Editing a minibinder against a nuclear transport factor 2 family protein

A tryptophan in a loop near the end of the target chain is the landmark of this site, with several binder side chains gathered around its broad ring. The target is a nuclear transport factor 2 family protein from Actinomycetes, possibly a single domain, and the binder has 65 residues. All structures and binding outcomes here are computed, not measured.

Target sequence: MPTESVTGYRPTEEDLCSLAEWFEHYDNSSAAGDVPRTADLAVFPLNLVTDDSTGRAWCGQWDREQYLTTMGAVMGGDESDDESAEGTRFDSTRTPFFLSPSLAVVFSRSTMTVGGRTHQLDYADVLVRADGQWRFQTMLQPGWGDMLKGGDAG

Starting binder: MIKTAKYKLVDFNGKEKEISIPYDSDKYSEEEVEKIFKQYKSAASRGDLNSREKMSILALIEHLV

This is the structural model for those sequences.
């Protein structure tokens, strides 16, 4: 497999299963809008690496409070009066690369269609495992820079 | 000609932000641009998305047309 030729560590079945089960828990918590539970699935400060529409890359860190505020606003959901949400489709795939039993990089690909328009969303995460528990350590998220760089200090 | 439609969103710092969507008024009416904006905002509210997908949809909104 190409993933095995990229890294020297070969994950065990337990490694793969533990990570897959953890992502299922994360996905369920996120879909339920349970922001505090998803925050427990990250290390704080949580690293964020992104770029903006001008191609400028930059990084920052979220503490738990910033994470809760941002994700609460997103997961809290404004309802649209428009019926066009019914034309929306998402297909997502995760590809893990283990560097060791406690350190993995996971590449995510989501293909989404909104109103007949198709988008490819590629991102990645660095995950660490301590005491049997995986947590996000770094989010590698292209394209969020314009929404993070609001320019407002207050 | 190129016009700008303006809408409000909450940015990733939790602050209200005004976004600007440029469009060719010979190809789109403002009503059509508003419909596209609402489609994407509604898509970002789907309960079967994780927060990364929701935020990524919101991040695309300024570049829809």
């Amino acid at each position: 497999m190409p993933t095995e030729s990229v890294t020297g560590y070969r994950p065990t079945e337990e490694d793969l299963c533990s990570l897959a089960e953890w992502f299922e828990h994360y996905d369920n918590s996120s879909a339920a809008g349970d922001v505090p539970r998803t925050a427990d699935l990250a290390v704080f400060p949580l690293n964020l690496v992104t770029d903006d529409s001008t191609g400028r890359a930059w990084c920052g860190q979220w503490d738990r409070e910033q994470y809760l505020t941002t994700m609460g606003a997103v997961m809290g959901g404004d309802e649209s009066d428009d019926e066009s949400a019914e034309g929306t489709r998402f297909d997502s795939t995760r590809t893990p690369f283990f560097l060791s039993p406690s350190l993995a990089v996971v590449f995510s690909r989501s293909t989404m269609t909104v109103g007949g328009r198709t988008h490819q969303l590629d991102y990645a995460d660095v995950l660490v495992r301590a005491d049997g528990q995986w947590r996000f350590q770094t989010m590698l998220q292209p394209g969020w820079g314009d929404m993070l760089k609001g320019g407002d200090a207050g | 000609m190129i016009k700008t439609a303006k809408y409000k969103l909450v940015d990733f710092n939790g602050k209200e932000k005004e976004i600007s969507i440029p469009y060719d008024s010979d190809k789109y009416s403002e009503e059509e641009v508003e419909k596209i904006f609402k489609q994407y905002k509604s898509a970002a509210s789907r309960g079967d998305l994780n927060s990364r997908e929701k935020m990524s949809i919101l991040a695309l909104i300024e570049h829809l047309v």

The tryptophan is target W144. Each trial edits the binder's parent sequence, meaning the best design so far, and is compared with it. Edits carry forward only when predicted binding improves.

1. Q: Binder D11, on the first strand, grazes target M147 and G150, while loop residue L64 makes a backbone hydrogen bond to target R117. What do D11E and L64F do together?
A: Predicted binding is unchanged. E11 packs against target A73 and F64 against R117, but binder F12 loses its hold on target W144 and its backbone bonds. The gains and losses may cancel.

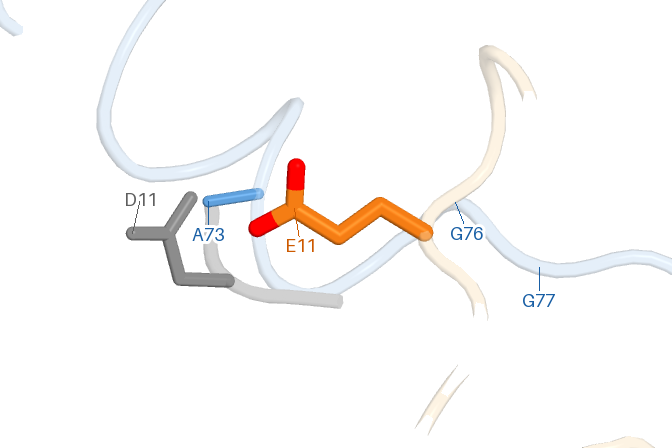
D11E near target A73, G76 and G77, with the old binder overlaid on the new pose, the old side chain gray, the new one orange and target residues blue. The close-ups each come from a single predicted structure, whose polar contacts are dashed; only those that persist from model to model count as bonds in the text.

2. Q: Binder L49, in the loop between the helices, rests on target F90. How does L49F fare?
A: The prediction holds steady. The ring spreads over target T88, R89 and F90, while binder R46 stops packing on T88. The larger residue seems to fit at a neighbor's expense.

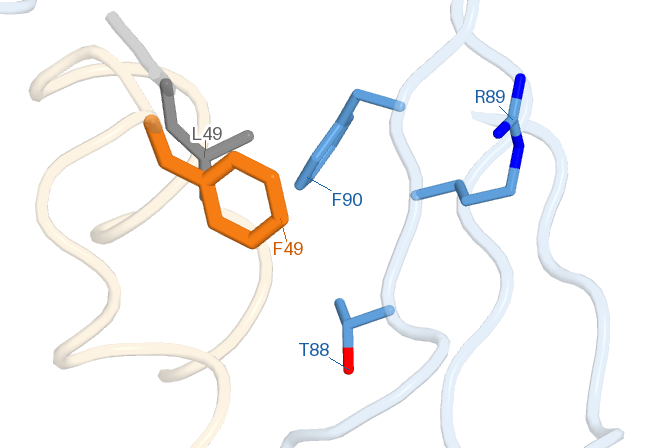
L49F with target T88, R89 and F90.

3. Q: Binder S45, on the first helix, hydrogen-bonds to the backbone of target D78. What follows from S45T, which adds a methyl group?
A: Predicted binding stays level. T45 loses the bond and only brushes target G77, D78 and E79, while binder N50 gains a bond to target D27. The serine's bond appears dispensable.

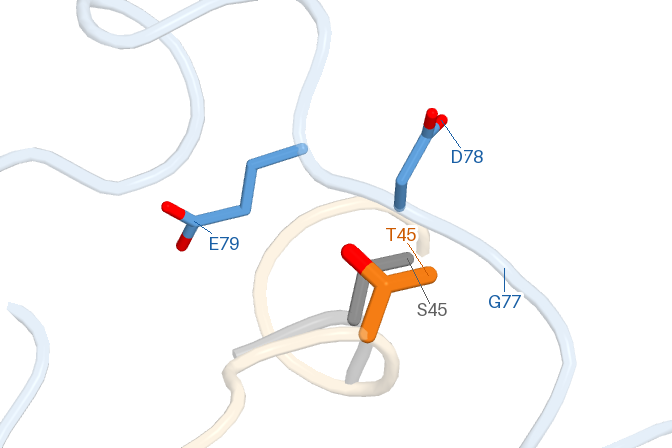
S45T beside target G77, D78 and E79.

4. Q: On the binder's second helix, E53 hydrogen-bonds to target S92 and S110, and I57 packs on target F90 and M112. What about E53Q with I57A?
A: The pair leaves predicted binding unchanged. Q53 gives up the bonds and lies against F90, while A57 keeps only M112. The glutamine may cover some of the surface that alanine vacates.

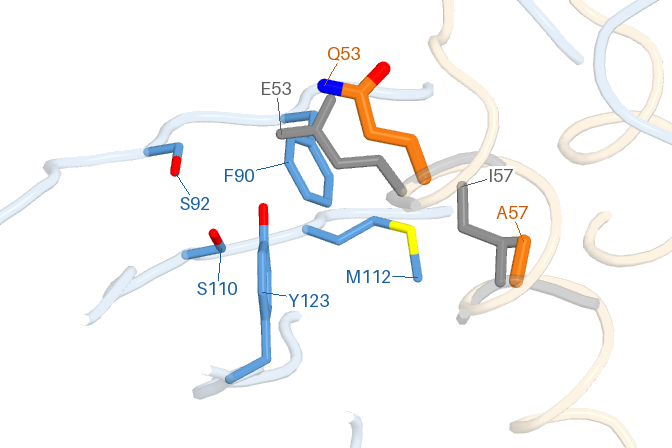
E53Q and I57A among target F90, S92, S110, M112 and Y123.

5. Q: Binder K35, on the first helix, has no lasting contact with the target. Does removing its charge with K35Q matter?
A: Predicted binding is unaffected. Q35 finds no steady partner either, so this position probably lies outside the working interface.

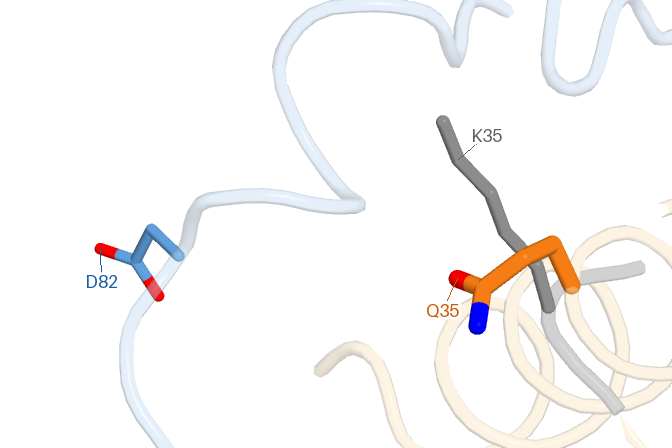
K35Q and target D82.

6. Q: Binder loop residue F12 packs on target W144, M147 and L148 and makes backbone bonds to T70 and M147. Binder S56, on the second helix, packs on target L121 and hydrogen-bonds to Q141 and W144. What do F12L and S56D bring?
A: There is no clear change in predicted binding. D56 keeps the serine's contacts, but L12 merely skims target A73, and binder N13 loses its bond to target L148. The contacts do not explain why so much is lost at so little cost.

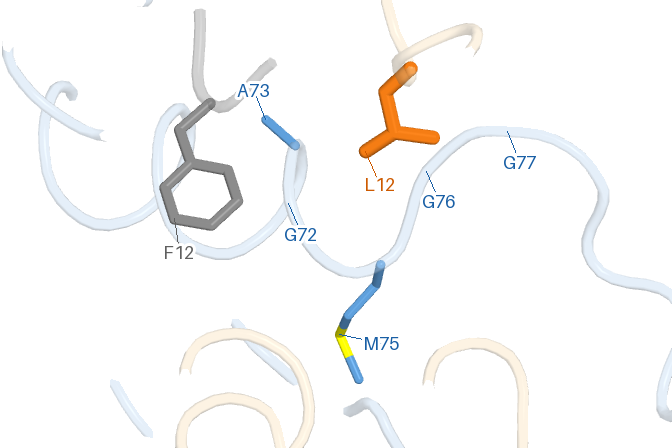
F12L near target G72, A73, M75, G76 and G77, with the old binder overlaid on the new pose.

7. Q: Binder E62, in the final loop, sits near target D146, and both are negative. What is the effect of E62Q?
A: Predicted binding remains where it was. The neutral Q62 lightly touches D146 and M147. The repulsion was perhaps mild, as water can screen nearby charges.

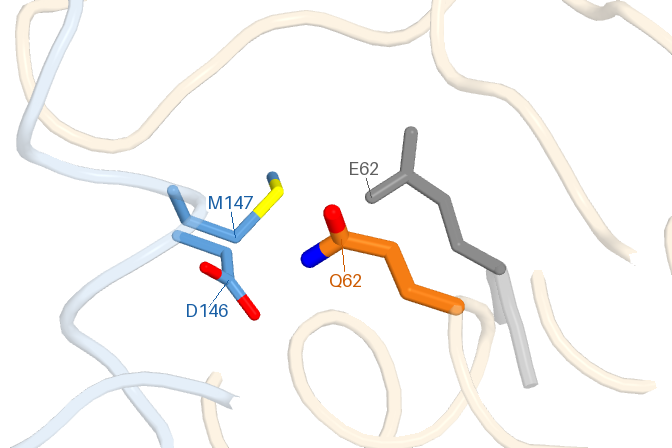
E62Q beside target D146 and M147.

8. Q: Binder K38, on the first helix, just reaches target S84. How does the aromatic edit K38Y compare?
A: It makes no difference to predicted binding. Y38 has no stable contact, though binder S42 gains a hydrogen bond to S84. The ring apparently finds nothing to lie against.

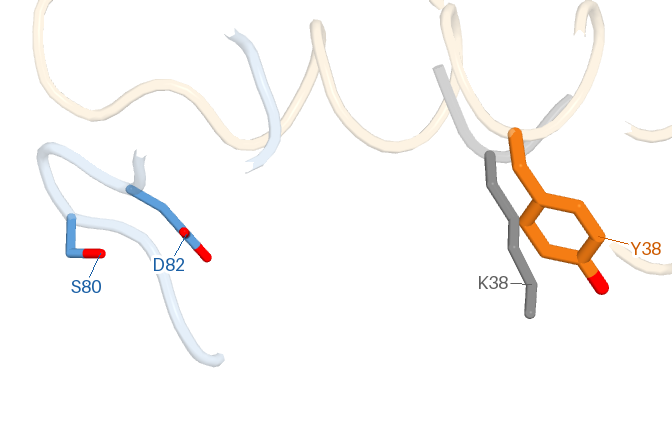
K38Y with target S80 and D82.

9. Q: Binder G14, on the second strand, grazes target T69. What happens with G14S?
A: Predicted binding is unchanged. S14 brushes target T69 and A73, probably too lightly to count. Elsewhere, binder N50, K54 and L60 gain packing, while S51, E53 and S56 lose contacts.

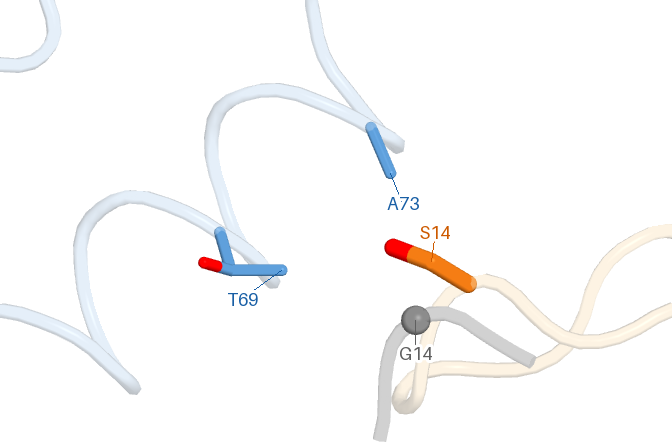
G14S near target T69 and A73.

10. Q: Binder loop residue R46 packs on target T88 and bonds to its backbone. Binder R52, on the second helix, packs on target Y123, M139 and W144, bonds to Q141 and forms a salt bridge with D125. What comes of R46D with R52I?
A: The pair is predicted to weaken binding greatly, and it is dropped. The binder has no reliable modelled placement, so new contacts cannot be read. Isoleucine cannot replace an arginine that both lines a hydrophobic pocket and pairs with its acid, making R52I a likely cause. However, D46 also brings negative charge near an acidic target loop, and the effects are not separated.

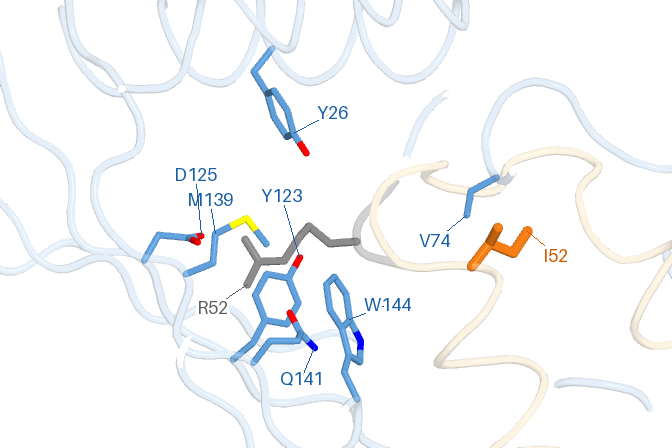
R52I overlaid on the earlier design's pose, among target Y26, V74, Y123, D125, M139, Q141 and W144.

11. Q: Binder S45 bonds to the backbone of target D78, and binder R46 packs on and bonds to target T88. What does S45T with R46I do?
A: Predicted binding matches that of the parent sequence. Both bonds go, with T45 skimming target G76 to D78 and I46 packing on A85 and T88. Arginine thus seems unnecessary at 46, which points toward R52I in trial 10 without clearing the aspartate.

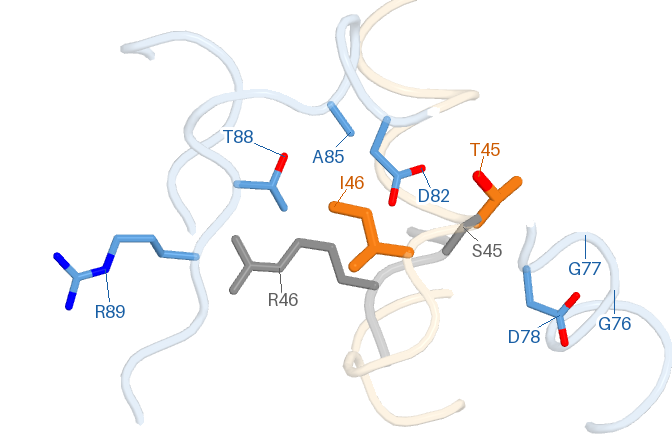
R46I and S45T with target G76, G77, D78, D82, A85, T88 and R89.

12. Q: Binder D11 makes only glancing contact with target M147 and G150. What of the hydrophobic edit D11L?
A: The prediction does not move. L11 packs on target A73, and binder F12 shifts from target W144 to M75 and G76. As in trial 1, this region seems to trade one arrangement for a comparable one.

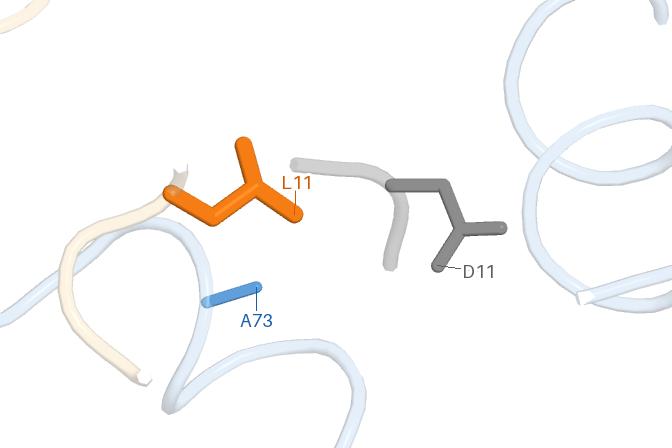
D11L and target A73, with the old binder overlaid on the new pose.

13. Q: Binder K38 lightly touches target S84. What does K38L do?
A: Predicted binding is again unchanged. Like tyrosine, leucine makes no steady contact here, suggesting that the position contributes little.

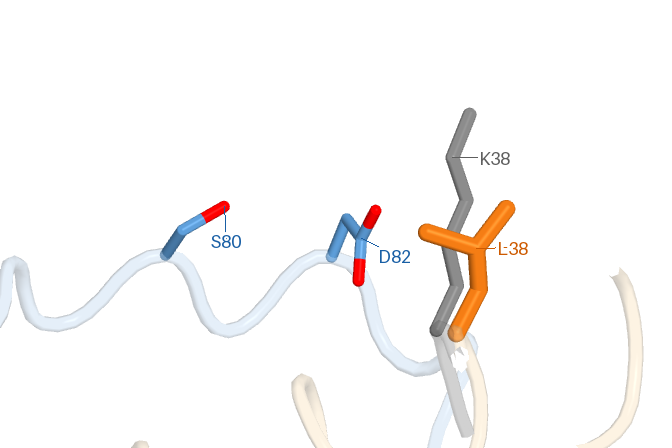
K38L with target S80 and D82.

14. Q: Binder R46 packs on target T88 and bonds to its backbone, and binder L60, on the second helix, packs on target H119. How do R46K and L60I fare?
A: Predicted binding is improved, and both edits enter the parent sequence. K46 loses the bond but packs on target A85 and T88, while I60 reaches M112 as well as H119. Binder N50 now packs on target S30, and binder K54 on target M75. Better nonpolar fit may help, but similar contacts appear without benefit in trials 9 and 11, so the cause is uncertain and neither edit can be credited alone.

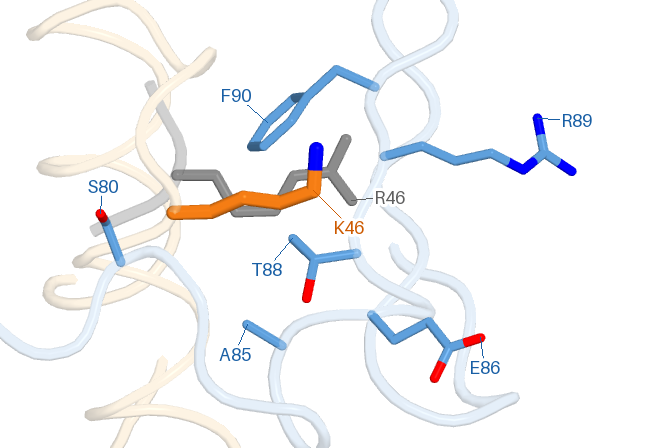
R46K with target S80, A85, E86, T88, R89 and F90.

15. Q: Binder N50, in the loop before the second helix, now packs on target S30. What follows from N50T?
A: This edit is predicted to strengthen binding and is kept. T50 packs against D27, S30 and A31 on a target helix. Its compact, branched side chain probably fits that surface more closely than asparagine's amide.

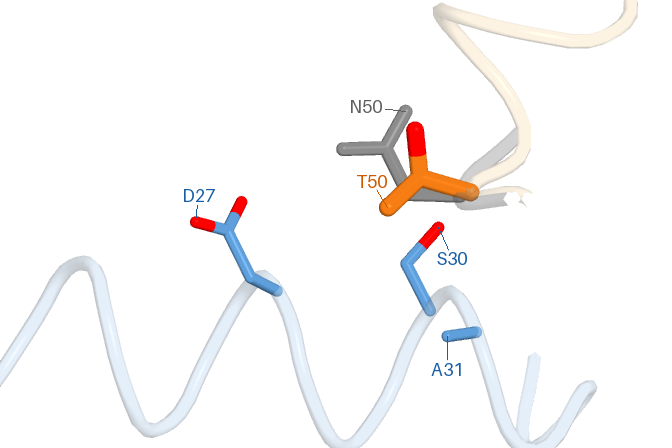
N50T against target D27, S30 and A31.

16. Q: Binder loop residue D48 grazes target A31. Does neutralizing it with D48N matter?
A: Predicted binding stays the same. N48 touches A31 just as lightly, so the charge seems unimportant here.

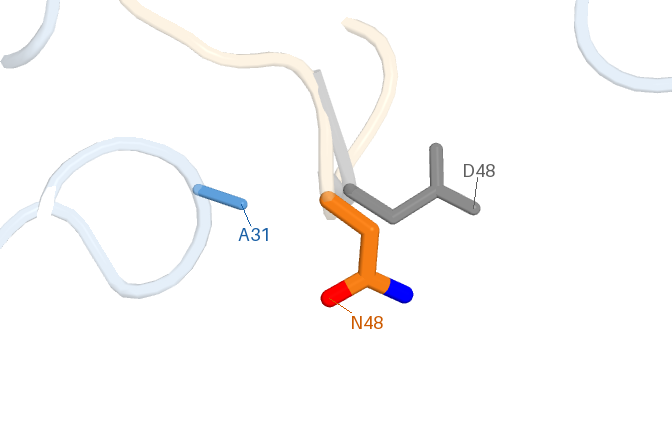
D48N near target A31.

17. Q: In the present parent sequence, binder L64 only brushes target R117. What does L64M do?
A: Predicted binding is improved, and the edit carries forward. M64 lightly touches target R117 and H119, and binder I36 now packs on R117. The flexible methionine may let this edge settle, though such slight contacts explain little.

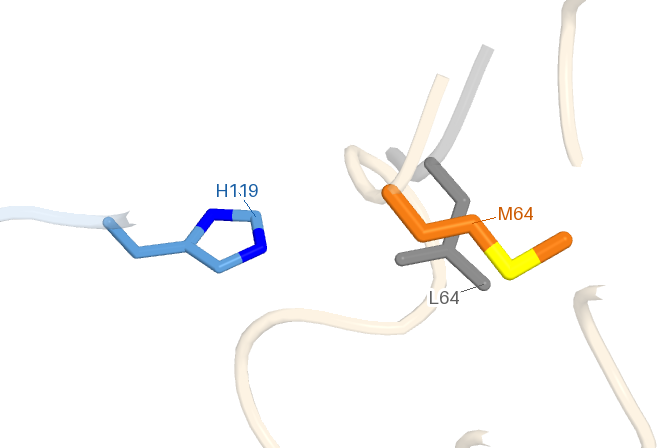
L64M beside target H119.

18. Q: Binder S42, on the first helix, packs on target S84. What about the bulkier S42L?
A: No change is predicted in binding. L42 still packs on S84, and this polar loop probably offers little for extra hydrophobic bulk to cover.

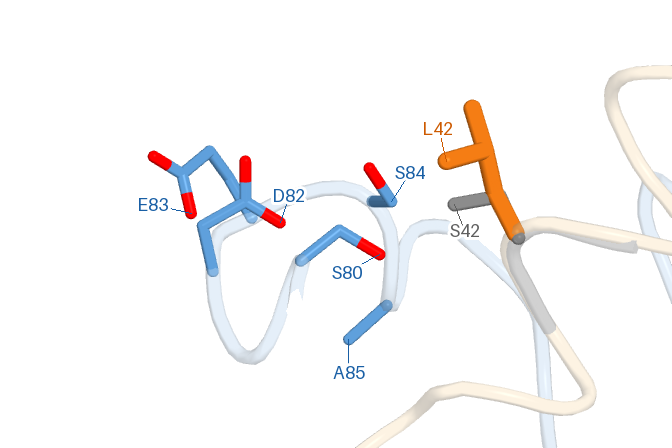
S42L with target S80, D82, E83, S84 and A85.

The best design comes from trial 17 and carries R46K, N50T, L60I and L64M. Its predicted binding is greatly improved over the start, and its interface is modelled with confidence.

Final binder: MIKTAKYKLVDFNGKEKEISIPYDSDKYSEEEVEKIFKQYKSAASKGDLTSREKMSILAIIEHMV

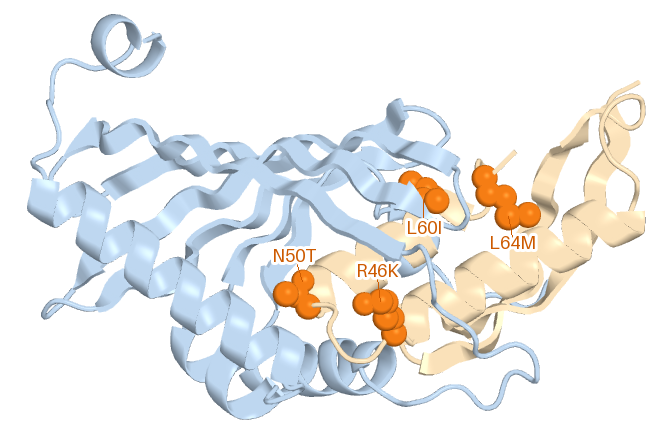
The final complex, with the target pale blue, the binder pale orange and side chains that differ from the start shown as orange spheres.

The predictions favor keeping arginine at binder position 52, paired with target D125 and lying against Y123, M139 and W144, although it was never edited alone. Nonpolar packing surrounds it. Binder M55 meets target M71, V74 and W144, binder L49 and I57 meet target F90, and binder Y40 lies on target V114, R117 and H119. Binder F12 also covers W144, but appears replaceable.

At the margins, the predictions favor a small, branched threonine at binder 50, a flexible methionine at 64, and lysine at 46 together with isoleucine at 60. They give no reward for the larger hydrophobic residues tried at 42 and 49, or for removing charge at 35, 38, 48 or 62. The combination to avoid is an acid at 46 with loss of the arginine at 52.